Researcher: The target is the bacterial hydroxyphenylacetyl-CoA thioesterase PaaI.

Target sequence: MYADDLASQKAGITVDGVGPGRATARMTVTETMINGHAICHGGYVFLLADSAFAFACNTYGAPTVAQACDIVFVRPARLGERLVATAVERGRHGRSGIYDVTVTCGDDVIAEFRGRSRVLNPRAD

Starting nanobody sequence: QLQLVESGGGLVQAGGSMRLSCAASRNIKFYIMGWHRQAPGKQRELVAKIFLDLTFYADSVKGRFTISRDNTKNTVYLQMNSLKVEDTAVYYCAAWHVGTGEEYWGQGTQVTVSS

The two are predicted to dock like this:
């Protein structure tokens, strides 16, 4: 029996601090995530931000998916750093939403992410 | 692949109470978990959902049903109080993964409310 989200599970991403339109996700940079200079691959930083976004946009009860995302990498994350992604809703209109996620390590900004969400068509129930 | 197994259904008199359980085969933190029901000849309808600490209820069950979860057992519960004959249905546990969008369903458990 295999896990449904192996990438998030293997990265050790945890999520807490959830409320309407907001979520916090955390990840520690491990040896499996780094290059030869102990710098975390940007794909893991993106996965962390995207996880916070996915939780935040699903706090209203209707299944909601990412429609578009962008990220700016501000500084590299390094082996052993504890990263925190904080997702906050900026607005919702109709079936669309906009969420900002800031990834930090202590006081340092690691990345800034914006996600545009789309509520899936309602199911019969 | 997530497996969901419902239990706790059966026969109960109107006005009574019943608790359904849904055991998941792995951690449920990344899932919107829910209970749906389907009465004979009707469409399946949402009863309740839970995502982390957040709960959502159909209007027809508010104040009578409570959804909850135990993360240490990977189990979701539906406490049903003040049962009515119209609550008679097959109750299904469902899970929707917030990251991947994958959806899973249990096989269902029958709840029959007699007058």

Modeller: All structures and binding effects discussed here are computed predictions rather than measurements.

Researcher: What does p.Phe51Tyr do in the nanobody's CDR2?

Modeller: Predicted affinity decreases, so the starting design stays. Phe51 rests against the target's Phe55 and Asn58. Tyrosine adds a hydroxyl that may be costly to bury there, but the variant cannot be placed reliably on the target, so its contacts are unknown.

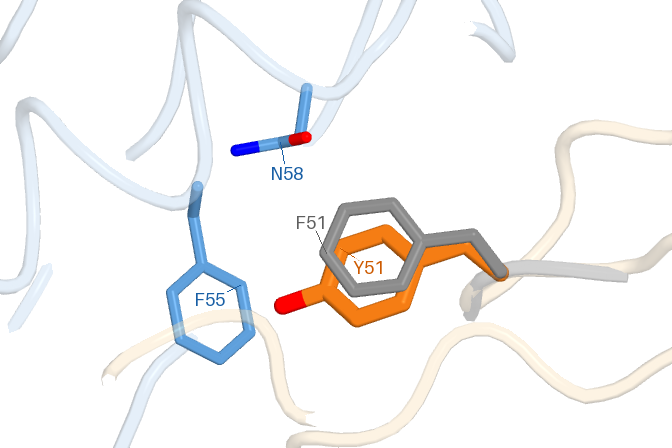
The p.Phe51Tyr variant is laid onto the earlier pose, with the old side chain gray, the new one orange, and target Phe55 and Asn58 blue. The close-ups each come from a single predicted structure, whose polar contacts are dashed; the text goes by what most predictions agree on, which may be fewer bonds.

Researcher: What about p.Trp96Gln in CDR3?

Modeller: It is predicted to bind more weakly and is dropped. Trp96 spreads across target Asn58, Pro63, Thr64 and Val65. No dependable binding geometry emerges for the variant, but a flexible polar amide is plausibly a poor substitute for that broad ring.

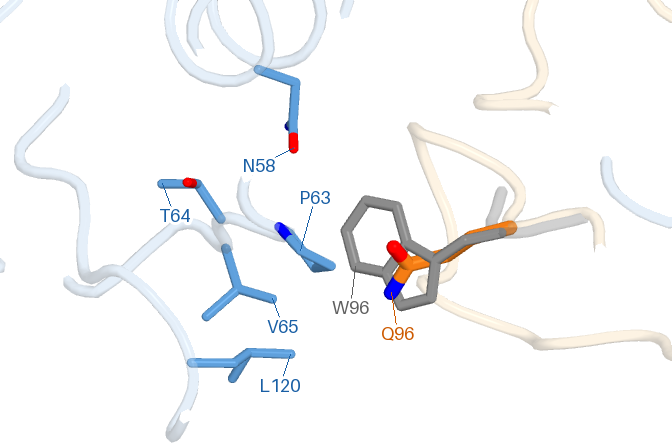
The p.Trp96Gln variant is overlaid on the earlier pose beside target Asn58, Pro63, Thr64, Val65 and Leu120.

Researcher: And p.Trp96Phe at the same position?

Modeller: Predicted affinity increases, making this the best design so far. Phenylalanine keeps the contact with target Pro63, gives up Asn58 and reaches Leu120, while the binder's Lys29 loosens against target Val15. A smaller, wholly nonpolar ring may fit the proline and leucine surface better.

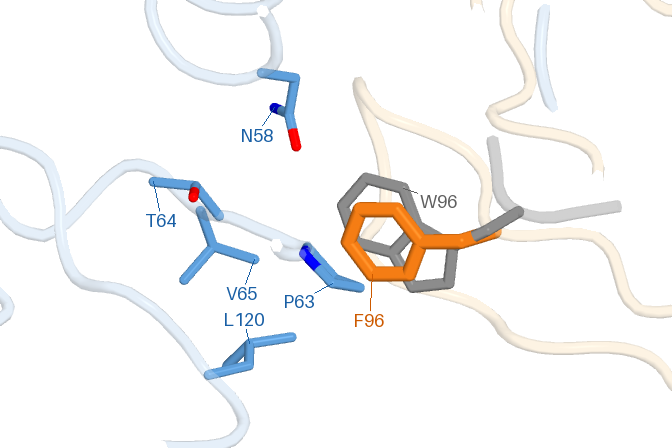
The p.Trp96Phe mutation is shown with target Asn58, Pro63, Thr64, Val65 and Leu120.

Researcher: How does p.Lys29Gln/p.Phe56Arg, spanning CDR1 and CDR2, compare with that?

Modeller: Predicted affinity is about the same, and neither mutation is kept. Lys29 only grazes the target, whereas Gln29 hydrogen-bonds to the backbone of its Ile13 and Val15. Arg56 preserves phenylalanine's packing against target Tyr60 and Gly61 and adds hydrogen bonds to the Thr59 and Tyr60 backbone. The new bonds may merely repay the cost of stripping water from polar groups, or the mutations may offset each other.

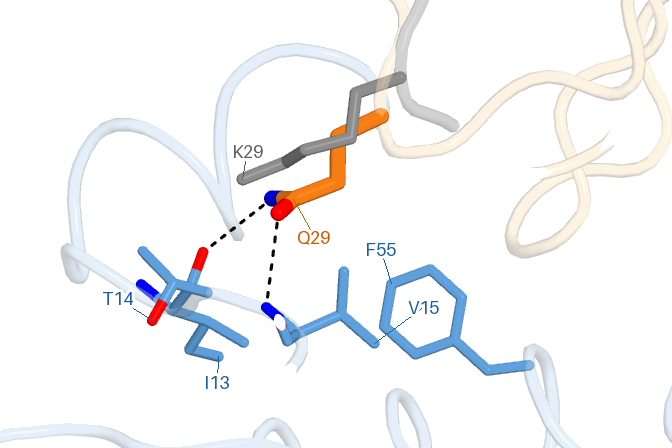
The p.Lys29Gln mutation appears beside target Ile13, Thr14, Val15 and Phe55.

Researcher: What happens with p.Ile32Leu in CDR1?

Modeller: This variant is predicted to bind more tightly and becomes the best design so far. Ile32 touches target Asn58, while leucine lies against Gly61 and Pro63. Moving the branch one carbon outward probably suits the shape of this target loop. Elsewhere, binder Leu52 gains target Val15 and binder His97 hydrogen-bonds to target Asp5, though binder Phe30 loses target Ser8.

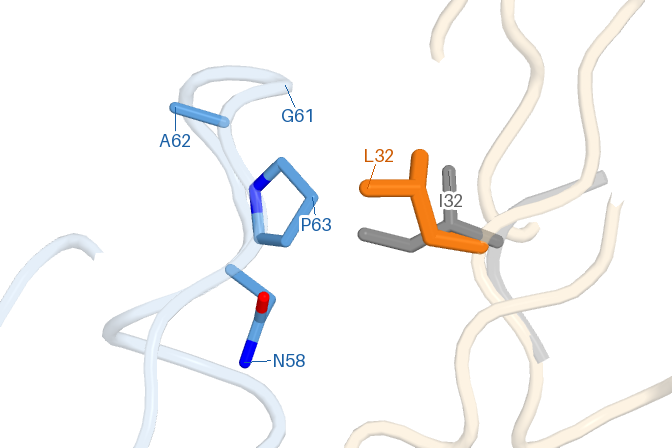
The p.Ile32Leu mutation is shown with target Asn58, Gly61, Ala62 and Pro63.

Researcher: And if that residue changes again, with p.Leu32Phe?

Modeller: Predicted affinity decreases sharply, so leucine stays. The ring still meets target Gly61 but trades Pro63 for Asn58. Isoleucine also touches Asn58 rather than Pro63, which suggests that fitting against the proline matters more than adding hydrophobic bulk.

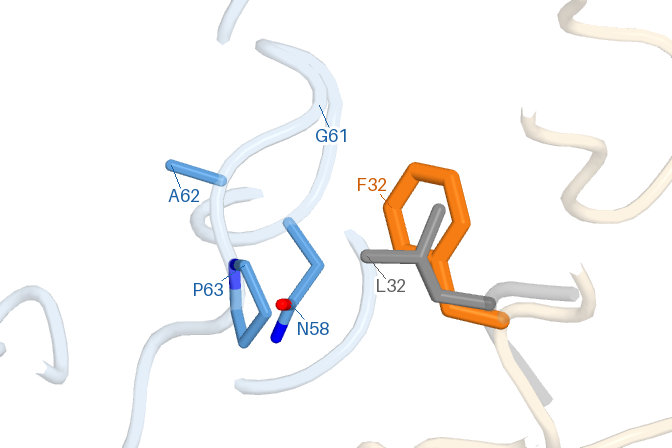
The p.Leu32Phe mutation appears beside target Asn58, Gly61, Ala62 and Pro63.

Researcher: What is the effect of p.Leu54Lys in CDR2?

Modeller: The nanobody is predicted to bind far more weakly, and the mutation is discarded. Leu54 sits against target Val18 and Thr59, whereas lysine only brushes Val18 and Gly19. A charged side chain probably favors water over this largely nonpolar spot. The binder's Leu52 also swaps target Val15 for Phe55, and its His97 loses the hydrogen bond to target Asp5.

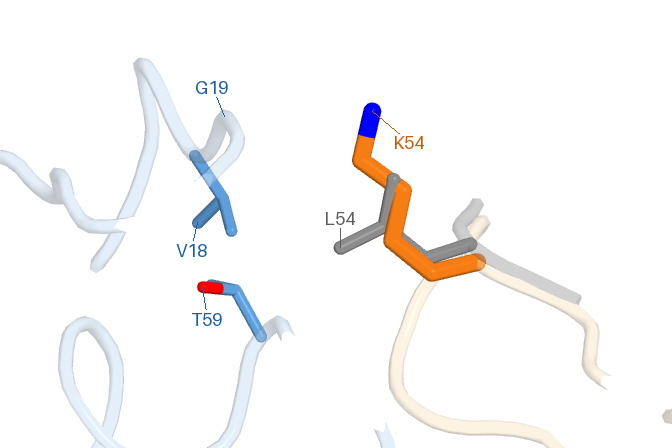
The p.Leu54Lys mutation is shown with target Val18, Gly19 and Thr59.

Researcher: How does p.Phe30Met in CDR1 fare?

Modeller: Predicted affinity decreases, so Phe30 remains. Both side chains contact target Phe55, but a rigid ring may pack against another ring better than a flexible chain does. The hydrogen bond from binder His97 to target Asp5 disappears here too.

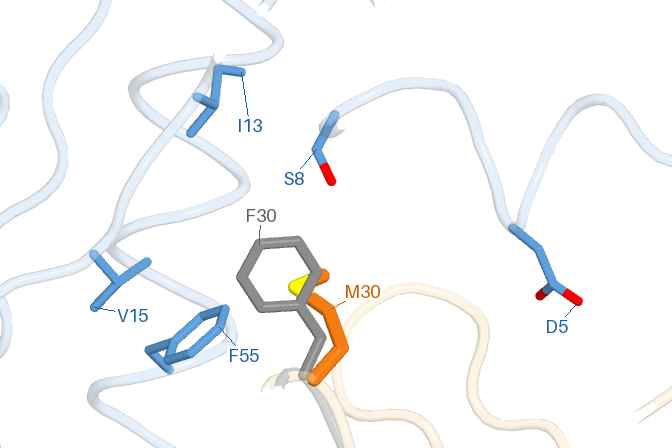
The p.Phe30Met mutation appears among target Asp5, Ser8, Ile13, Val15 and Phe55.

Researcher: What about p.Leu32Pro, also in CDR1?

Modeller: There is a large decrease in predicted affinity, and Leu32 is retained. Its packing against target Gly61 and Pro63 vanishes, and proline finds no lasting contact. The nanobody shifts on the target, and its Phe96 loses a contact with target Val65. Proline's short reach and constrained backbone could both contribute.

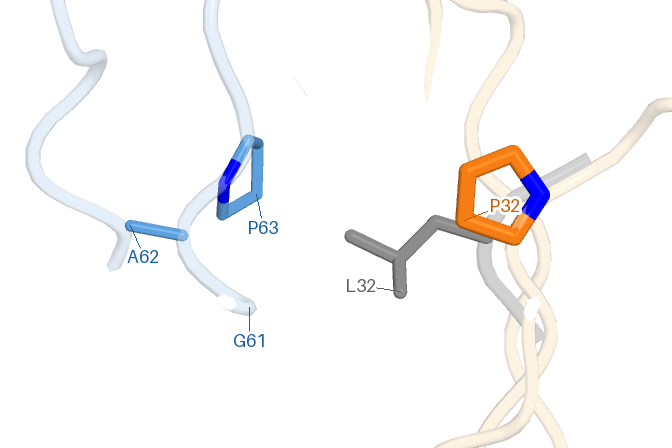
The p.Leu32Pro mutation is shown with target Gly61, Ala62 and Pro63.

Researcher: What does p.Phe96His do in CDR3?

Modeller: The variant is predicted to bind much more weakly and is set aside. In the best design so far, Phe96 covers target Pro63, Thor64, Val65 and Leu120. Histidine yields no trustworthy placement, as with glutamine earlier. Together they suggest that this patch needs a hydrophobic face, which a small polar ring does not supply.

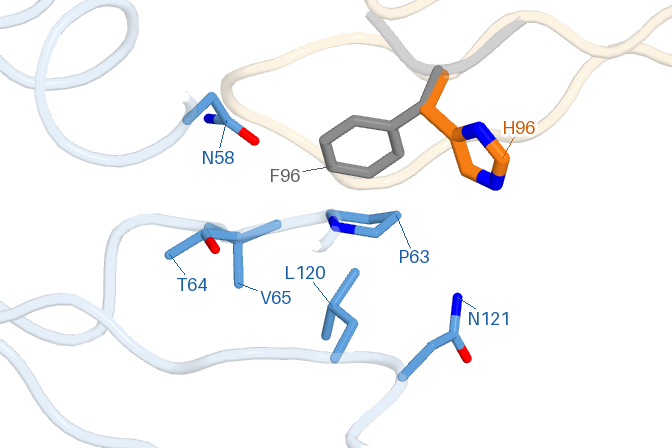
The p.Phe96His variant is overlaid on the earlier pose near target Pro63, Thr64, Val65 and Leu120.

Researcher: And p.Lys29Val in CDR1?

Modeller: Predicted affinity increases, and this is now the best design so far. Lysine skims target Val15, and valine only skims Val15 and Phe55, so direct contacts do not readily explain the gain. The binder's Phe30 regains target Ser8, while its His97 loses the hydrogen bond to target Asp5, so that bond appears dispensable.

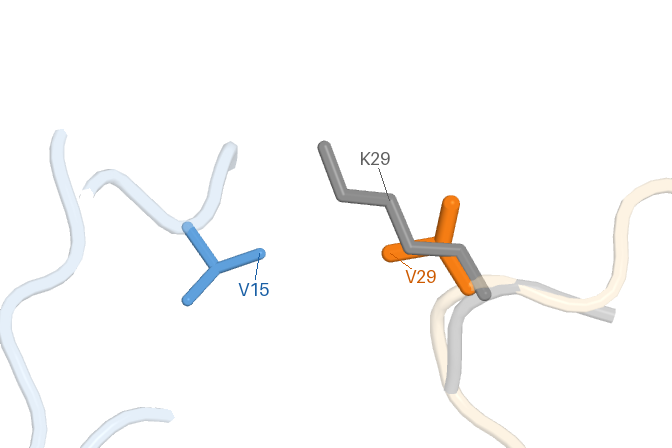
The p.Lys29Val mutation appears beside target Val15.

Researcher: How does p.His97Val in CDR3 compare?

Modeller: It is predicted to bind far more weakly, so histidine stays. His97 has no persistent target contact in the best design so far, while valine touches target Met1 and the nanobody changes its placement. Histidine may help hold the shape of CDR3, although the contacts alone do not account for so large a loss.

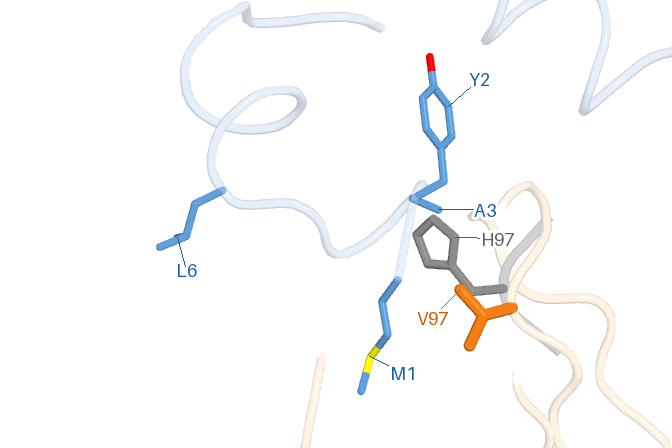
The p.His97Val mutation is shown with target Met1, Tyr2, Ala3 and Leu6.

Researcher: What happens with p.Gly99Arg in the same loop?

Modeller: Predicted affinity is essentially unchanged, and glycine is retained. Gly99 scarcely reaches target Ala54. Arginine hydrogen-bonds to target Ser8 and lies along the target's Leu47, Asp50, Ser51 and Ala54, while binder His97 recovers target Asp5. The cost of immobilizing and partly burying a long charged side chain may cancel those gains.

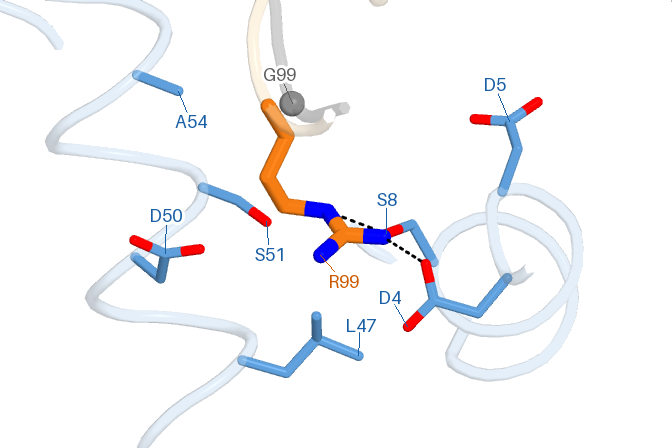
The p.Gly99Arg mutation appears among target Asp5, Ser8, Leu47, Asp50, Ser51 and Ala54.

Researcher: What about p.Phe30Met/p.Phe56Tyr, in CDR1 and CDR2?

Modeller: Predicted affinity decreases, and neither is carried forward. Met30 keeps target Phe55 but loses Ser8. Tyr56 holds the contacts with target Tyr60 and Gly61, adding packing and a backbone hydrogen bond at Thr59. Methionine is the likelier cause, given its earlier result alone, but tyrosine's own effect is not isolated.

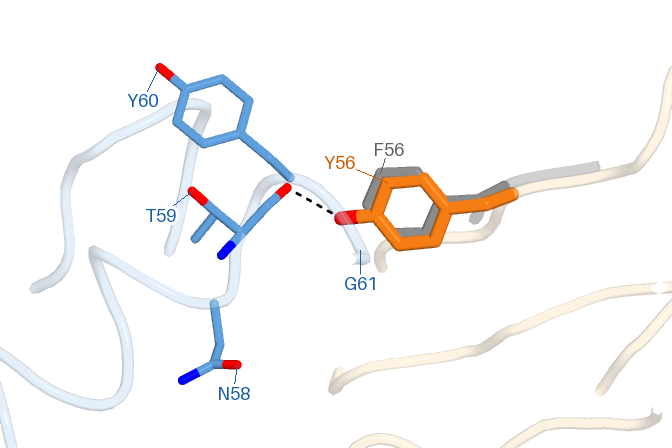
The p.Phe56Tyr mutation is shown with target Asn58, Thr59, Tyr60 and Gly61.

Researcher: How does p.Leu54Gly in CDR2 fare?

Modeller: This variant is predicted to bind more weakly, so Leu54 stays. Removing the side chain removes its packing against target Val18 and Thr59, and glycine makes no stable contact of its own. Alongside the lysine result, this suggests that nonpolar cover here is valuable.

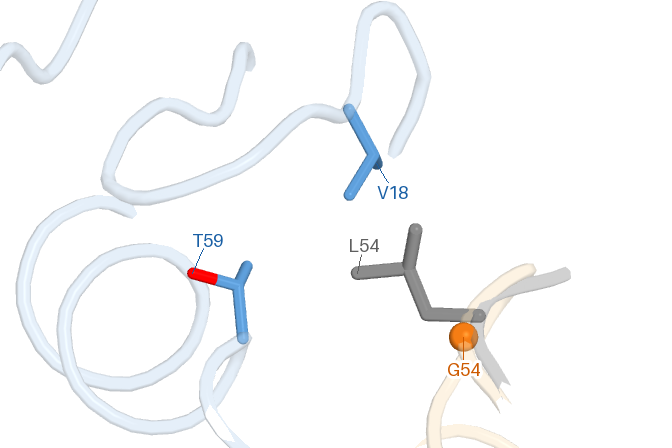
The p.Leu54Gly mutation appears beside target Val18 and Thr59.

Researcher: What does p.Phe51Leu/p.Glu102Ala do, in CDR2 and CDR3?

Modeller: Predicted affinity increases, and both mutations are kept. Leu51 maintains phenylalanine's contacts with target Phe55 and Asn58 and adds Thr59. The binder's Leu52 also gains target Phe55, and its His97 settles against target Asp5. Neither glutamate nor alanine at binder position 102 steadily touches the target. Leucine may fit better, but removing a charge could act at a distance, so the credit belongs to the pair.

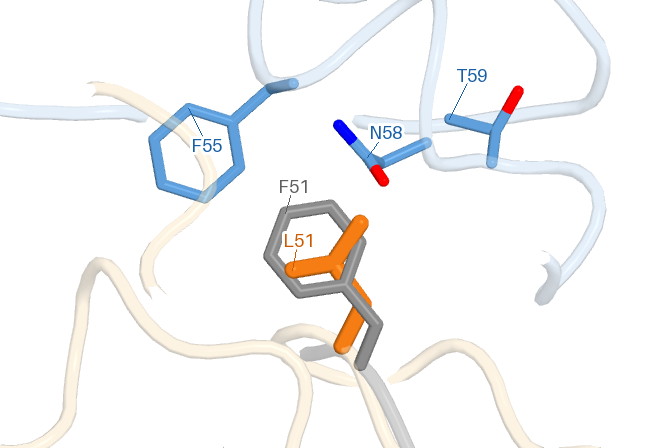
The p.Phe51Leu mutation is shown with target Phe55, Asn58 and Thr59.

Researcher: Which design ranks highest overall?

Modeller: The one carrying p.Lys29Val/p.Ile32Leu/p.Phe51Leu/p.Trp96Phe/p.Glu102Ala, which is predicted to bind far more tightly than the start, with a confidently modelled interface.

Its sequence is: QLQLVESGGGLVQAGGSMRLSCAASRNIVFYLMGWHRQAPGKQRELVAKILLDLTFYADSVKGRFTISRDNTKNTVYLQMNSLKVEDTAVYYCAAFHVGTGAEYWGQGTQVTVSS

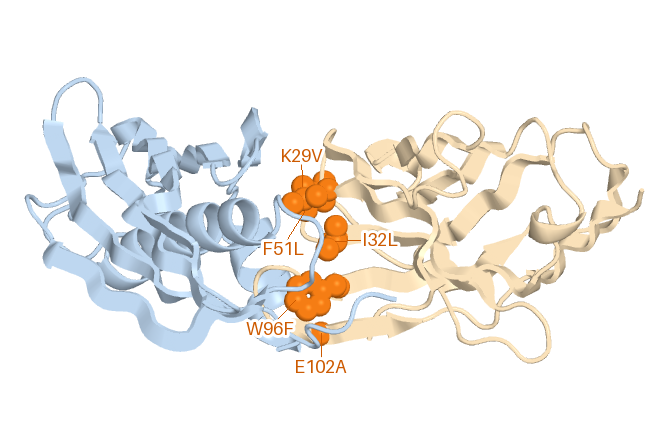
The whole final complex is shown with the target pale blue, the binder pale orange and the side chains that differ from the start as orange spheres.

Researcher: What does this target want from a binder?

Modeller: The predictions favor closely fitted hydrophobic side chains over the target's Phe55 and Asn58 helix and the loop that follows. Near target Pro63, they favor leucine at binder position 32 and phenylalanine at 96. Around target Phe55, they favor an aromatic ring at binder position 30, accompanied by Leu51, Leu52 and Val98. Binder Leu54 covers target Val18 and Thr59, and binder Phe56 lies along target Thr59 to Gly61. Valine is preferred to lysine at binder position 29, and Leu51 is supported only together with Ala102.

Polar contacts complete the modelled interface: binder Arg26, Tyr31 and His97 engage target Asp5, binder Lys49 bonds to the target's Gly61 backbone, and framework His36 meets target Asp125. Of these, only His97 is varied, and it is strongly preferred to valine.

On the binder, the predictions disfavor glutamine or histidine at 96, tyrosine at 51, lysine or glycine at 54, methionine at 30, and phenylalanine or proline at 32. Extra hydrogen bonds do not by themselves raise predicted affinity, so the fit of the nonpolar side chains appears the better guide.